Client: The target is the bacterial RNA-binding protein KhpA: MSTKALLEYLVSQLVDNPDEVEVTEFESKKQDTILELRVAEADTGKVIGKGGRIAQALRTVVKAAALKNGERVSVEIV

The starting binder is: MRIAKKIIKKLFEKSKKKLKKNPSMYELAKTILEQAKKADSNIYLVVLFAALFFHLNTVGALTLKEAKKYLKKAFSKKEQKFALETINMMLEI

Consultant: Every structure and outcome here is computed, and none has been measured in a lab.

Client: The binder's Ile43, in helix 3, only grazes the target's Leu14 and Ile54. After I43M, how well is it predicted to bind?

Consultant: Probably about as well as before. Met43 rests against target Leu14, but the closer contact brings no evident benefit. The start remains the working design.

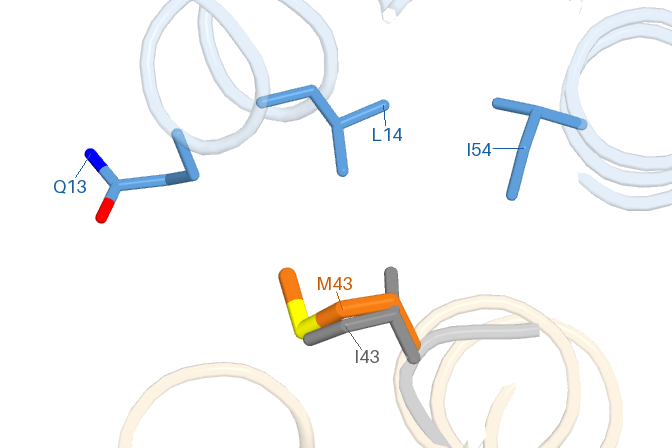
I43M beside target Gln13, Leu14 and Ile54, with the old side chain gray, the new one orange and the target's residues blue. Only one of the repeated predictions is pictured each time, with dashes for its possible hydrogen bonds; only those that persist from model to model count as bonds in the text.

Client: Binder Met90, in helix 5, lies against target Leu6, Val61 and Ala65. Would M90A make predicted binding worse or better?

Consultant: Worse. Ala90 hardly reaches target Leu6 and Ala65, and loses Val61. A lone methyl group probably leaves this hydrophobic patch underfilled, so Met90 stays.

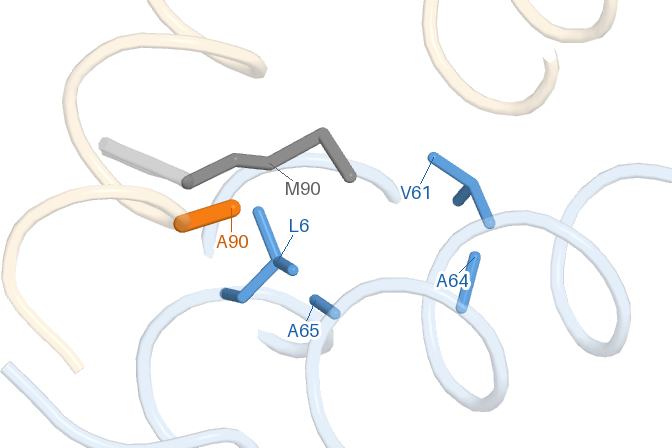
M90A with target Leu6, Val61, Ala64 and Ala65.

Client: Binder Tyr44, in helix 3, leans on target Arg53 and Ala57. I'm curious whether Y44T leaves the target bound more firmly in the predictions.

Consultant: Yes, much more firmly, as modelled. Yet Thr44 only brushes target Arg53, Ile54 and Ala57, so added contact doesn't explain it. Perhaps the bulky ring kept the neighbouring helices from settling together. Y44T enters the working design.

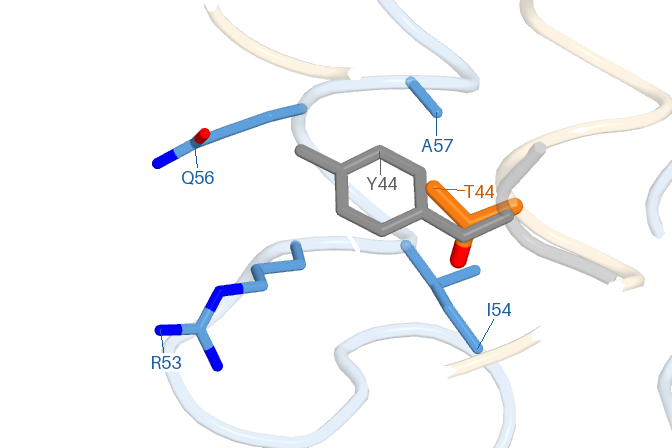
Y44T with target Arg53, Ile54, Gln56 and Ala57.

Client: Binder Met90 now touches target Leu6, Val61, Ala64 and Ala65. M90R: good idea or bad idea?

Consultant: Bad idea; predicted binding drops sharply. The mutant cannot be placed reliably on the target. The likely trouble is the cost of burying a charge among nonpolar side chains.

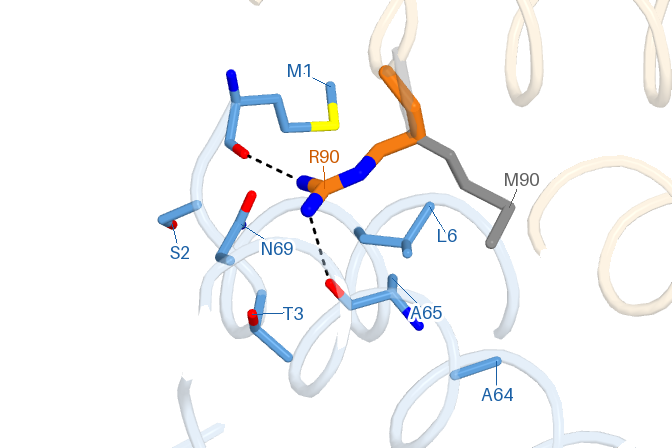
M90R with nearby target residues, including Leu6, Ala64, Ala65 and Asn69.

Client: Binder Thr86, in helix 5, sits against target Leu10. Is it correct to say that T86F outperforms the working design?

Consultant: No, it is predicted to underperform by a wide margin. Phe86 reaches target Leu6, Leu10 and Val61, but binder Met89 loses target Ala5, and binder Met90 loses target Val61 and Ala64. The ring seems to gain its contacts by displacing its neighbours.

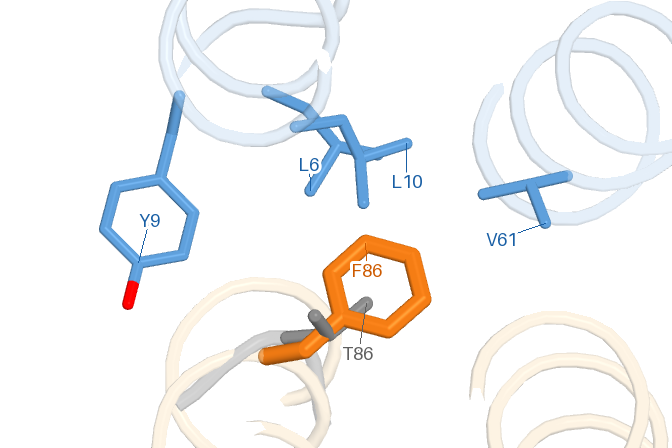
T86F with target Leu6, Tyr9, Leu10 and Val61.

Client: The binder's loop residue Asp40 forms a salt bridge with target Arg53, its Ala51 meets target Val61, and its Phe82 covers target Tyr9, Leu10 and Gln13. Verdict on D40V, A51Q and F82L together?

Consultant: Strongly detrimental in the prediction, with no dependable bound arrangement. Losing the charge pair, crowding a small site and removing an aromatic ring could each hurt, but their effects can't be separated here.

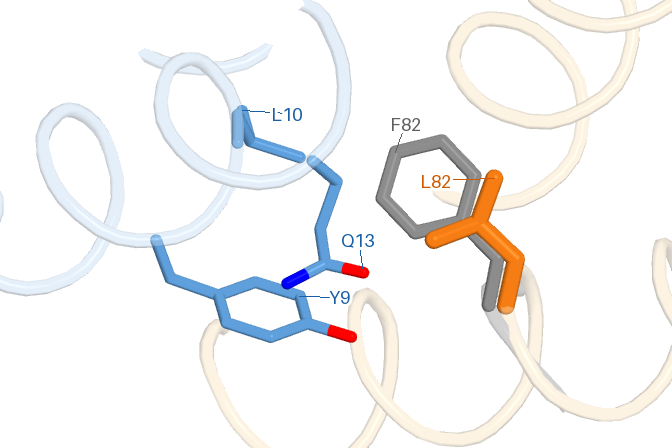
F82L near target Tyr9, Leu10 and Gln13, with the mutant laid onto the earlier design's pose.

Client: Binder Gln35, in helix 2, touches target Gln56 and hydrogen-bonds to Thr60. After Q35S, how well should it bind?

Consultant: It is expected to bind far less well than before. Ser35 just skims target Gln56. Serine can form hydrogen bonds, but it is probably too short to reach target Thr60 from here.

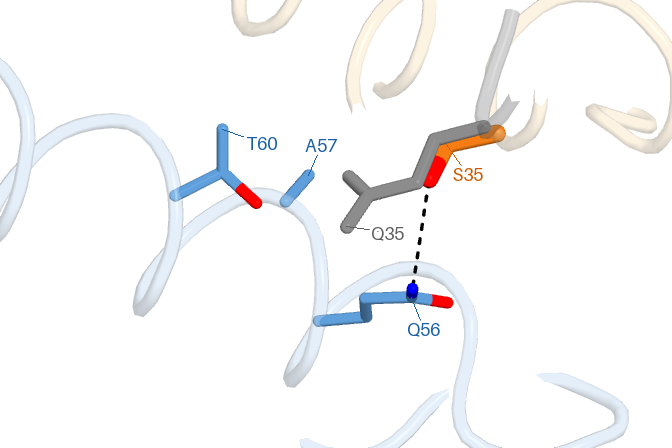
Q35S with target Gln56, Ala57 and Thr60.

Client: Alongside that same glutamine, binder Ile32 contacts target Thr60, and binder Leu48 contacts target Ala57. Would I32S, Q35I and L48S together make binding worse or better?

Consultant: Worse, as modelled. Both serines keep only faint contact, while Ile35 lies against target Gln56 and Ala57 without the hydrogen bond to Thr60. The lost bond and thinner packing may both contribute.

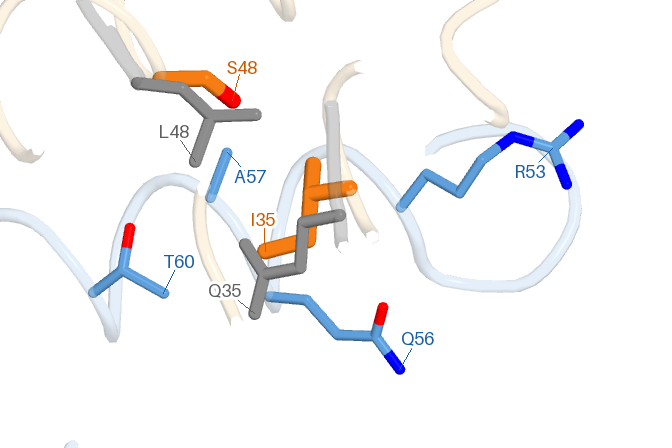
Q35I and L48S with target Arg53, Gln56, Ala57 and Thr60.

Client: Binder Ala51 meets target Val61, binder Thr86 meets target Leu10, and binder Met90 spans target Leu6, Val61, Ala64 and Ala65. Do A51Y, T86M and M90V together leave the target bound more firmly?

Consultant: No, far less firmly in the prediction, and no trustworthy placement emerges. Two side chains grow while a third shortens and branches, which may spoil the fit even though all are largely nonpolar. No single substitution can be blamed.

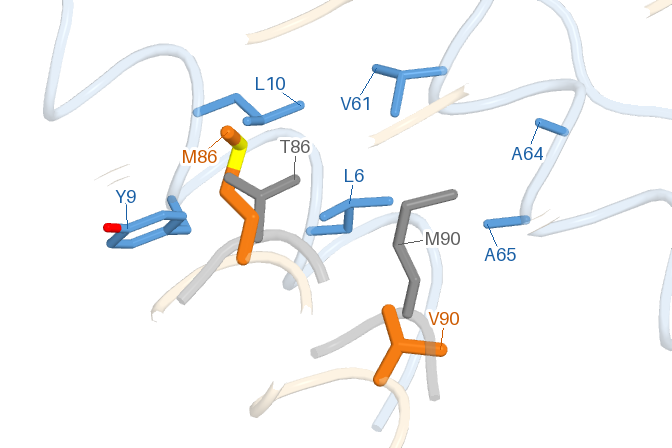
M90V and T86M near target Leu6, Tyr9, Leu10, Val61, Ala64 and Ala65, with the mutant laid onto the earlier design's pose.

Client: Binder Ile43 still only grazes target Leu14. I43L: good idea or bad idea?

Consultant: Bad idea; predicted binding drops. Leu43 does settle against target Leu14, so the contacts don't explain the loss. As with methionine, reaching that residue earns nothing.

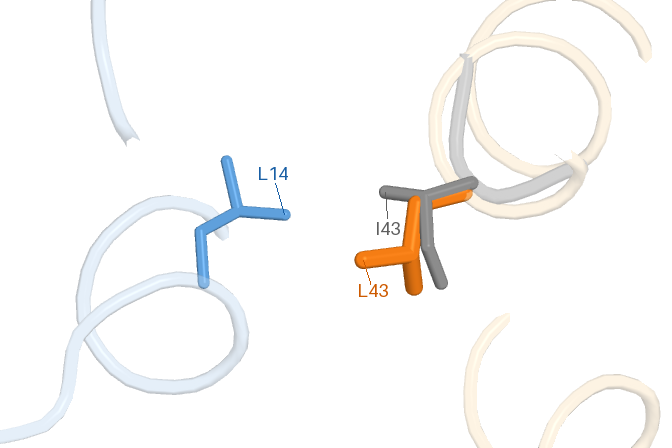
I43L with target Leu14.

Client: Binder Val47, in helix 3, touches target Ala57 and Val61. Is it correct to say that V47L outperforms the working design?

Consultant: Correct; it is predicted to bind better. Leu47 keeps both contacts and extends to target Leu10 and Leu58. Filling this hydrophobic space between the target's helices apparently outweighs losing binder Lys38's backbone hydrogen bond with target Arg53 and binder Met89's contact with target Ala5. V47L is carried forward.

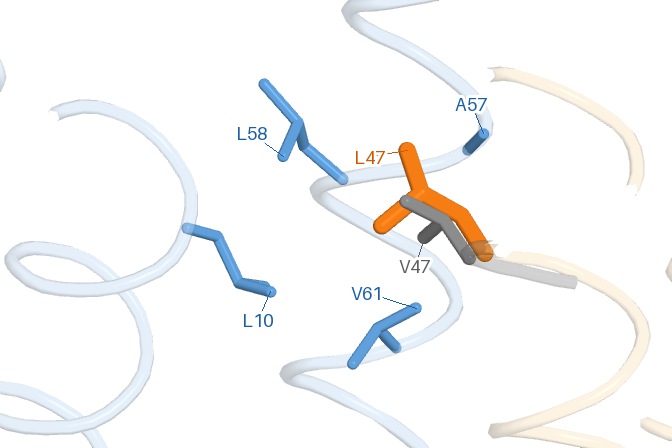
V47L with target Leu10, Ala57, Leu58 and Val61.

Client: Binder Gln35 still lies against target Gln56 and hydrogen-bonds to Thr60. Verdict on Q35I alone?

Consultant: Detrimental, as computed. Ile35 keeps the contact with target Gln56, but its side chain cannot form a hydrogen bond. Gains elsewhere, including the return of binder Lys38's backbone bond with target Arg53, don't compensate. Serine and isoleucine both lose the bond to target Thr60 and both fare worse, which suggests that it matters.

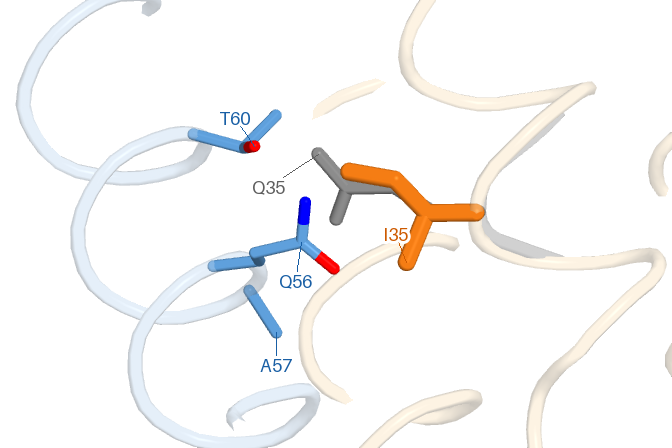
Q35I with target Gln56, Ala57 and Thr60.

Client: Binder Ser24 touches target Leu67, binder Glu85 both rests on and hydrogen-bonds to target Tyr9, and binder Glu92 touches target Met1. After S24D, E85K and E92A, how well is this mutant expected to bind?

Consultant: Probably about as well as before. Each new side chain keeps its target partner, although Lys85 lacks the hydrogen bond to target Tyr9. These positions seem to tolerate changes of charge, unless opposing effects cancel. The working design is unchanged.

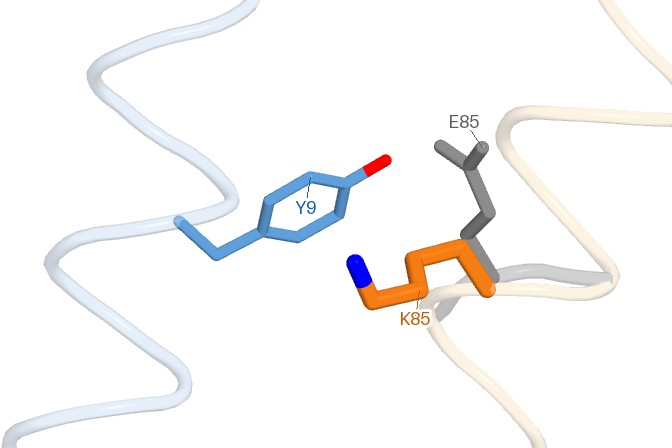
E85K with target Tyr9.

Client: Binder Leu47 sits among target Leu10, Ala57, Leu58 and Val61. Would L47K make binding worse or better?

Consultant: Much worse, according to the prediction. The binder takes up a different position, in which Lys47 makes a backbone hydrogen bond with target Tyr9. The original site presumably offers nothing to offset a buried positive charge.

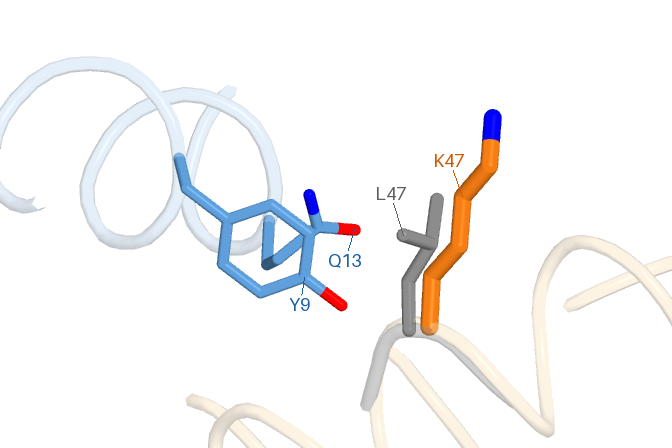
L47K near target Tyr9 and Gln13, with the old binder laid onto the new pose.

Client: Binder Leu28 contacts target Lys63 and Ala64, and binder Met90 covers target Leu6, Val61, Ala64 and Ala65. The binder's last residue, Ile93, lies along target Met1, Ser2, Thr3 and Leu6. Do L28D, M90L and I93Q leave the target bound more firmly?

Consultant: No, about as firmly, as modelled. Asp28 forms a salt bridge with target Lys63, Leu90 keeps target Val61, Ala64 and Ala65, and Gln93 moves over to target Lys68. Leucine plausibly supplies the nonpolar bulk that position 90 needs, though the new charge pair could be masking a loss. None of the three is kept.

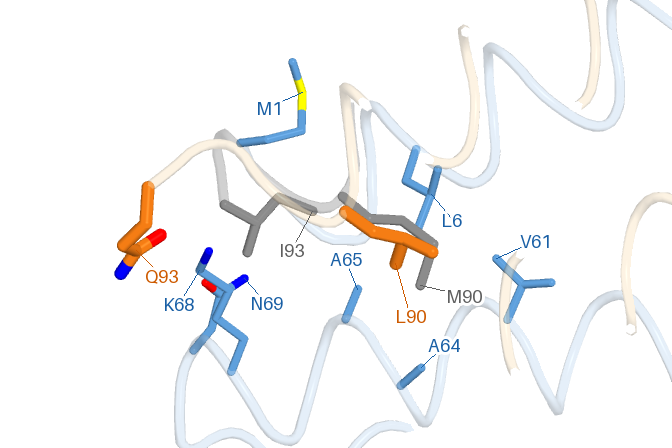
I93Q and M90L with target Met1, Leu6, Val61, Ala64, Ala65, Lys68 and Asn69.

Client: Binder Leu28 still contacts target Lys63 and Ala64, binder Lys38 just brushes target Arg53, and binder Leu48 rests on target Ala57. L28Q, K38I and L48S: good idea or bad idea?

Consultant: Neither, really; predicted binding holds steady. Gln28 only skims target Leu67 and Ser48 has no consistent partner, while Ile38 settles against target Arg53. Either the two leucines contribute little or the new contacts make up for them. The working design stays as it is.

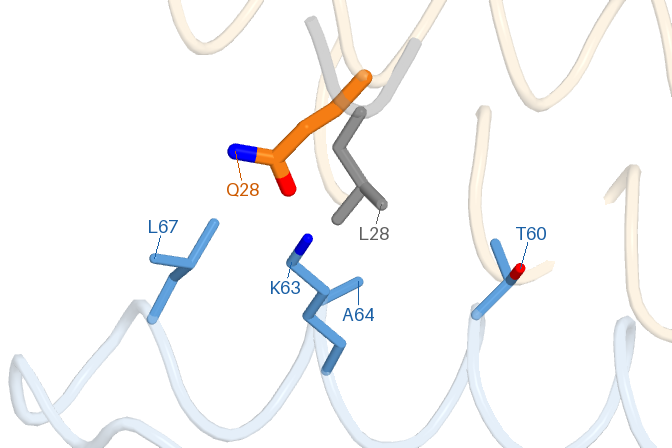
L28Q with target Thr60, Lys63, Ala64 and Leu67.

Client: Binder Thr31, in helix 2, hardly reaches target Thr60. Binder Glu85 has its contact and hydrogen bond with target Tyr9, and binder Glu92 touches target Met1. Is it correct to say that T31D, E85K and E92A together outperform the working design?

Consultant: Correct; the mutant is predicted to bind better, and all three are carried forward. Asp31 only grazes target Gln56 and Thr60, Lys85 rests on target Tyr9 without the bond, and Ala92 stays against target Met1. Elsewhere, binder Ala51 gains target Thr60, binder Met89 regains target Ala5, and binder Leu91 makes a backbone hydrogen bond with target Lys68, while some contacts with target Ala64 and Leu67 go.

E85K and E92A brought no gain alongside S24D, which points toward Asp31. But T31D never appears alone, and its own faint contacts don't explain the improvement.

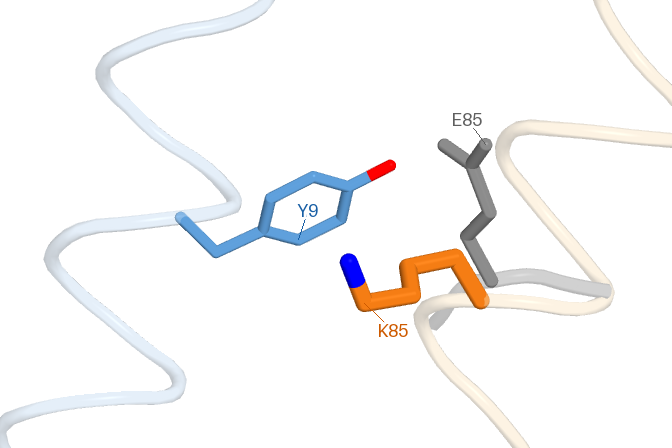
E85K beside target Tyr9, in the mutant that also carries T31D and E92A.

Client: Binder Ala51, in helix 3, now fits against target Thr60 and Val61. Verdict on A51D?

Consultant: Detrimental in the prediction. Asp51 hydrogen-bonds to target Thr60 and still touches Val61. However, binder Gln35 loses its own bond to that threonine, binder Ile32 loses contact with it, and binder Leu47 parts from target Val61. The larger, charged side chain seems to buy one bond at the expense of its neighbours.

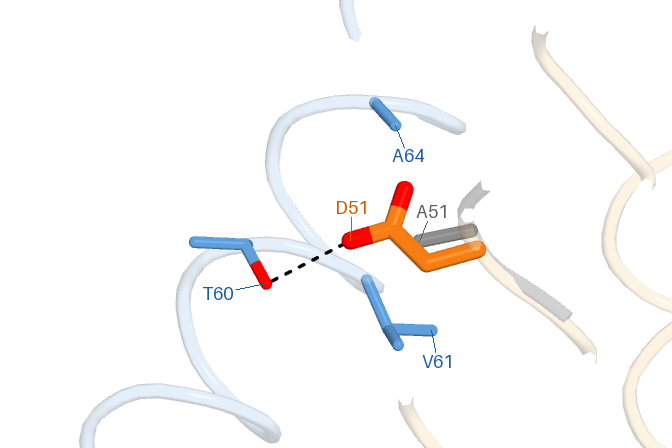
A51D with target Thr60, Val61 and Ala64.

Client: Which design comes out best overall?

Consultant: The one carrying T31D, Y44T, V47L, E85K and E92A. It is predicted to bind far better than the start, and its interface is modelled with confidence. Its sequence is: MRIAKKIIKKLFEKSKKKLKKNPSMYELAKDILEQAKKADSNITLVLLFAALFFHLNTVGALTLKEAKKYLKKAFSKKEQKFALKTINMMLAI

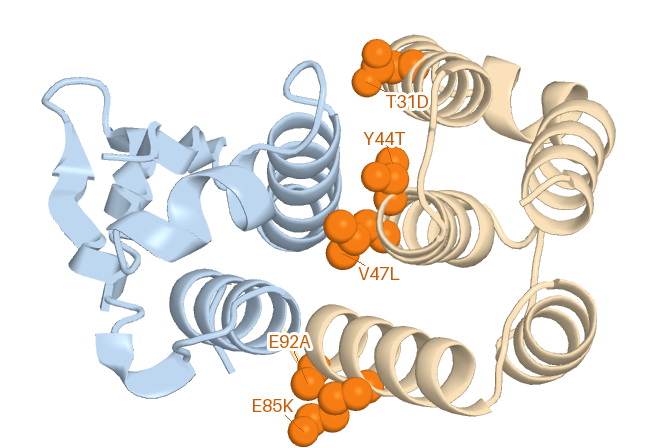
The whole final complex, with the target pale blue, the binder pale orange and the side chains that differ from the start as orange spheres.

Client: So what does this target want from a binder?

Consultant: The predictions favor well-fitted nonpolar side chains over the surface formed by target Leu6, Leu10, Ala57, Leu58, Val61 and Ala65. At binder position 47, leucine does better than valine. Position 90 suits methionine, and perhaps leucine, while alanine appears too small. Binder Phe54, Phe82 and Met89 extend this packing, and binder Asp40 pairs with target Arg53, though none of those four is tested alone. The best-supported polar contact is the hydrogen bond from binder Gln35 to target Thr60.

They also favor small residues nearby in the binder: threonine at 44 and 86, and alanine at 51. Positions 24, 28, 85 and 92 look more forgiving, on the evidence of combined substitutions. What the predictions argue against is a large aromatic ring at 44 or 86, a positive charge at 47 or 90, aspartate at 51, and giving up the glutamine at 35.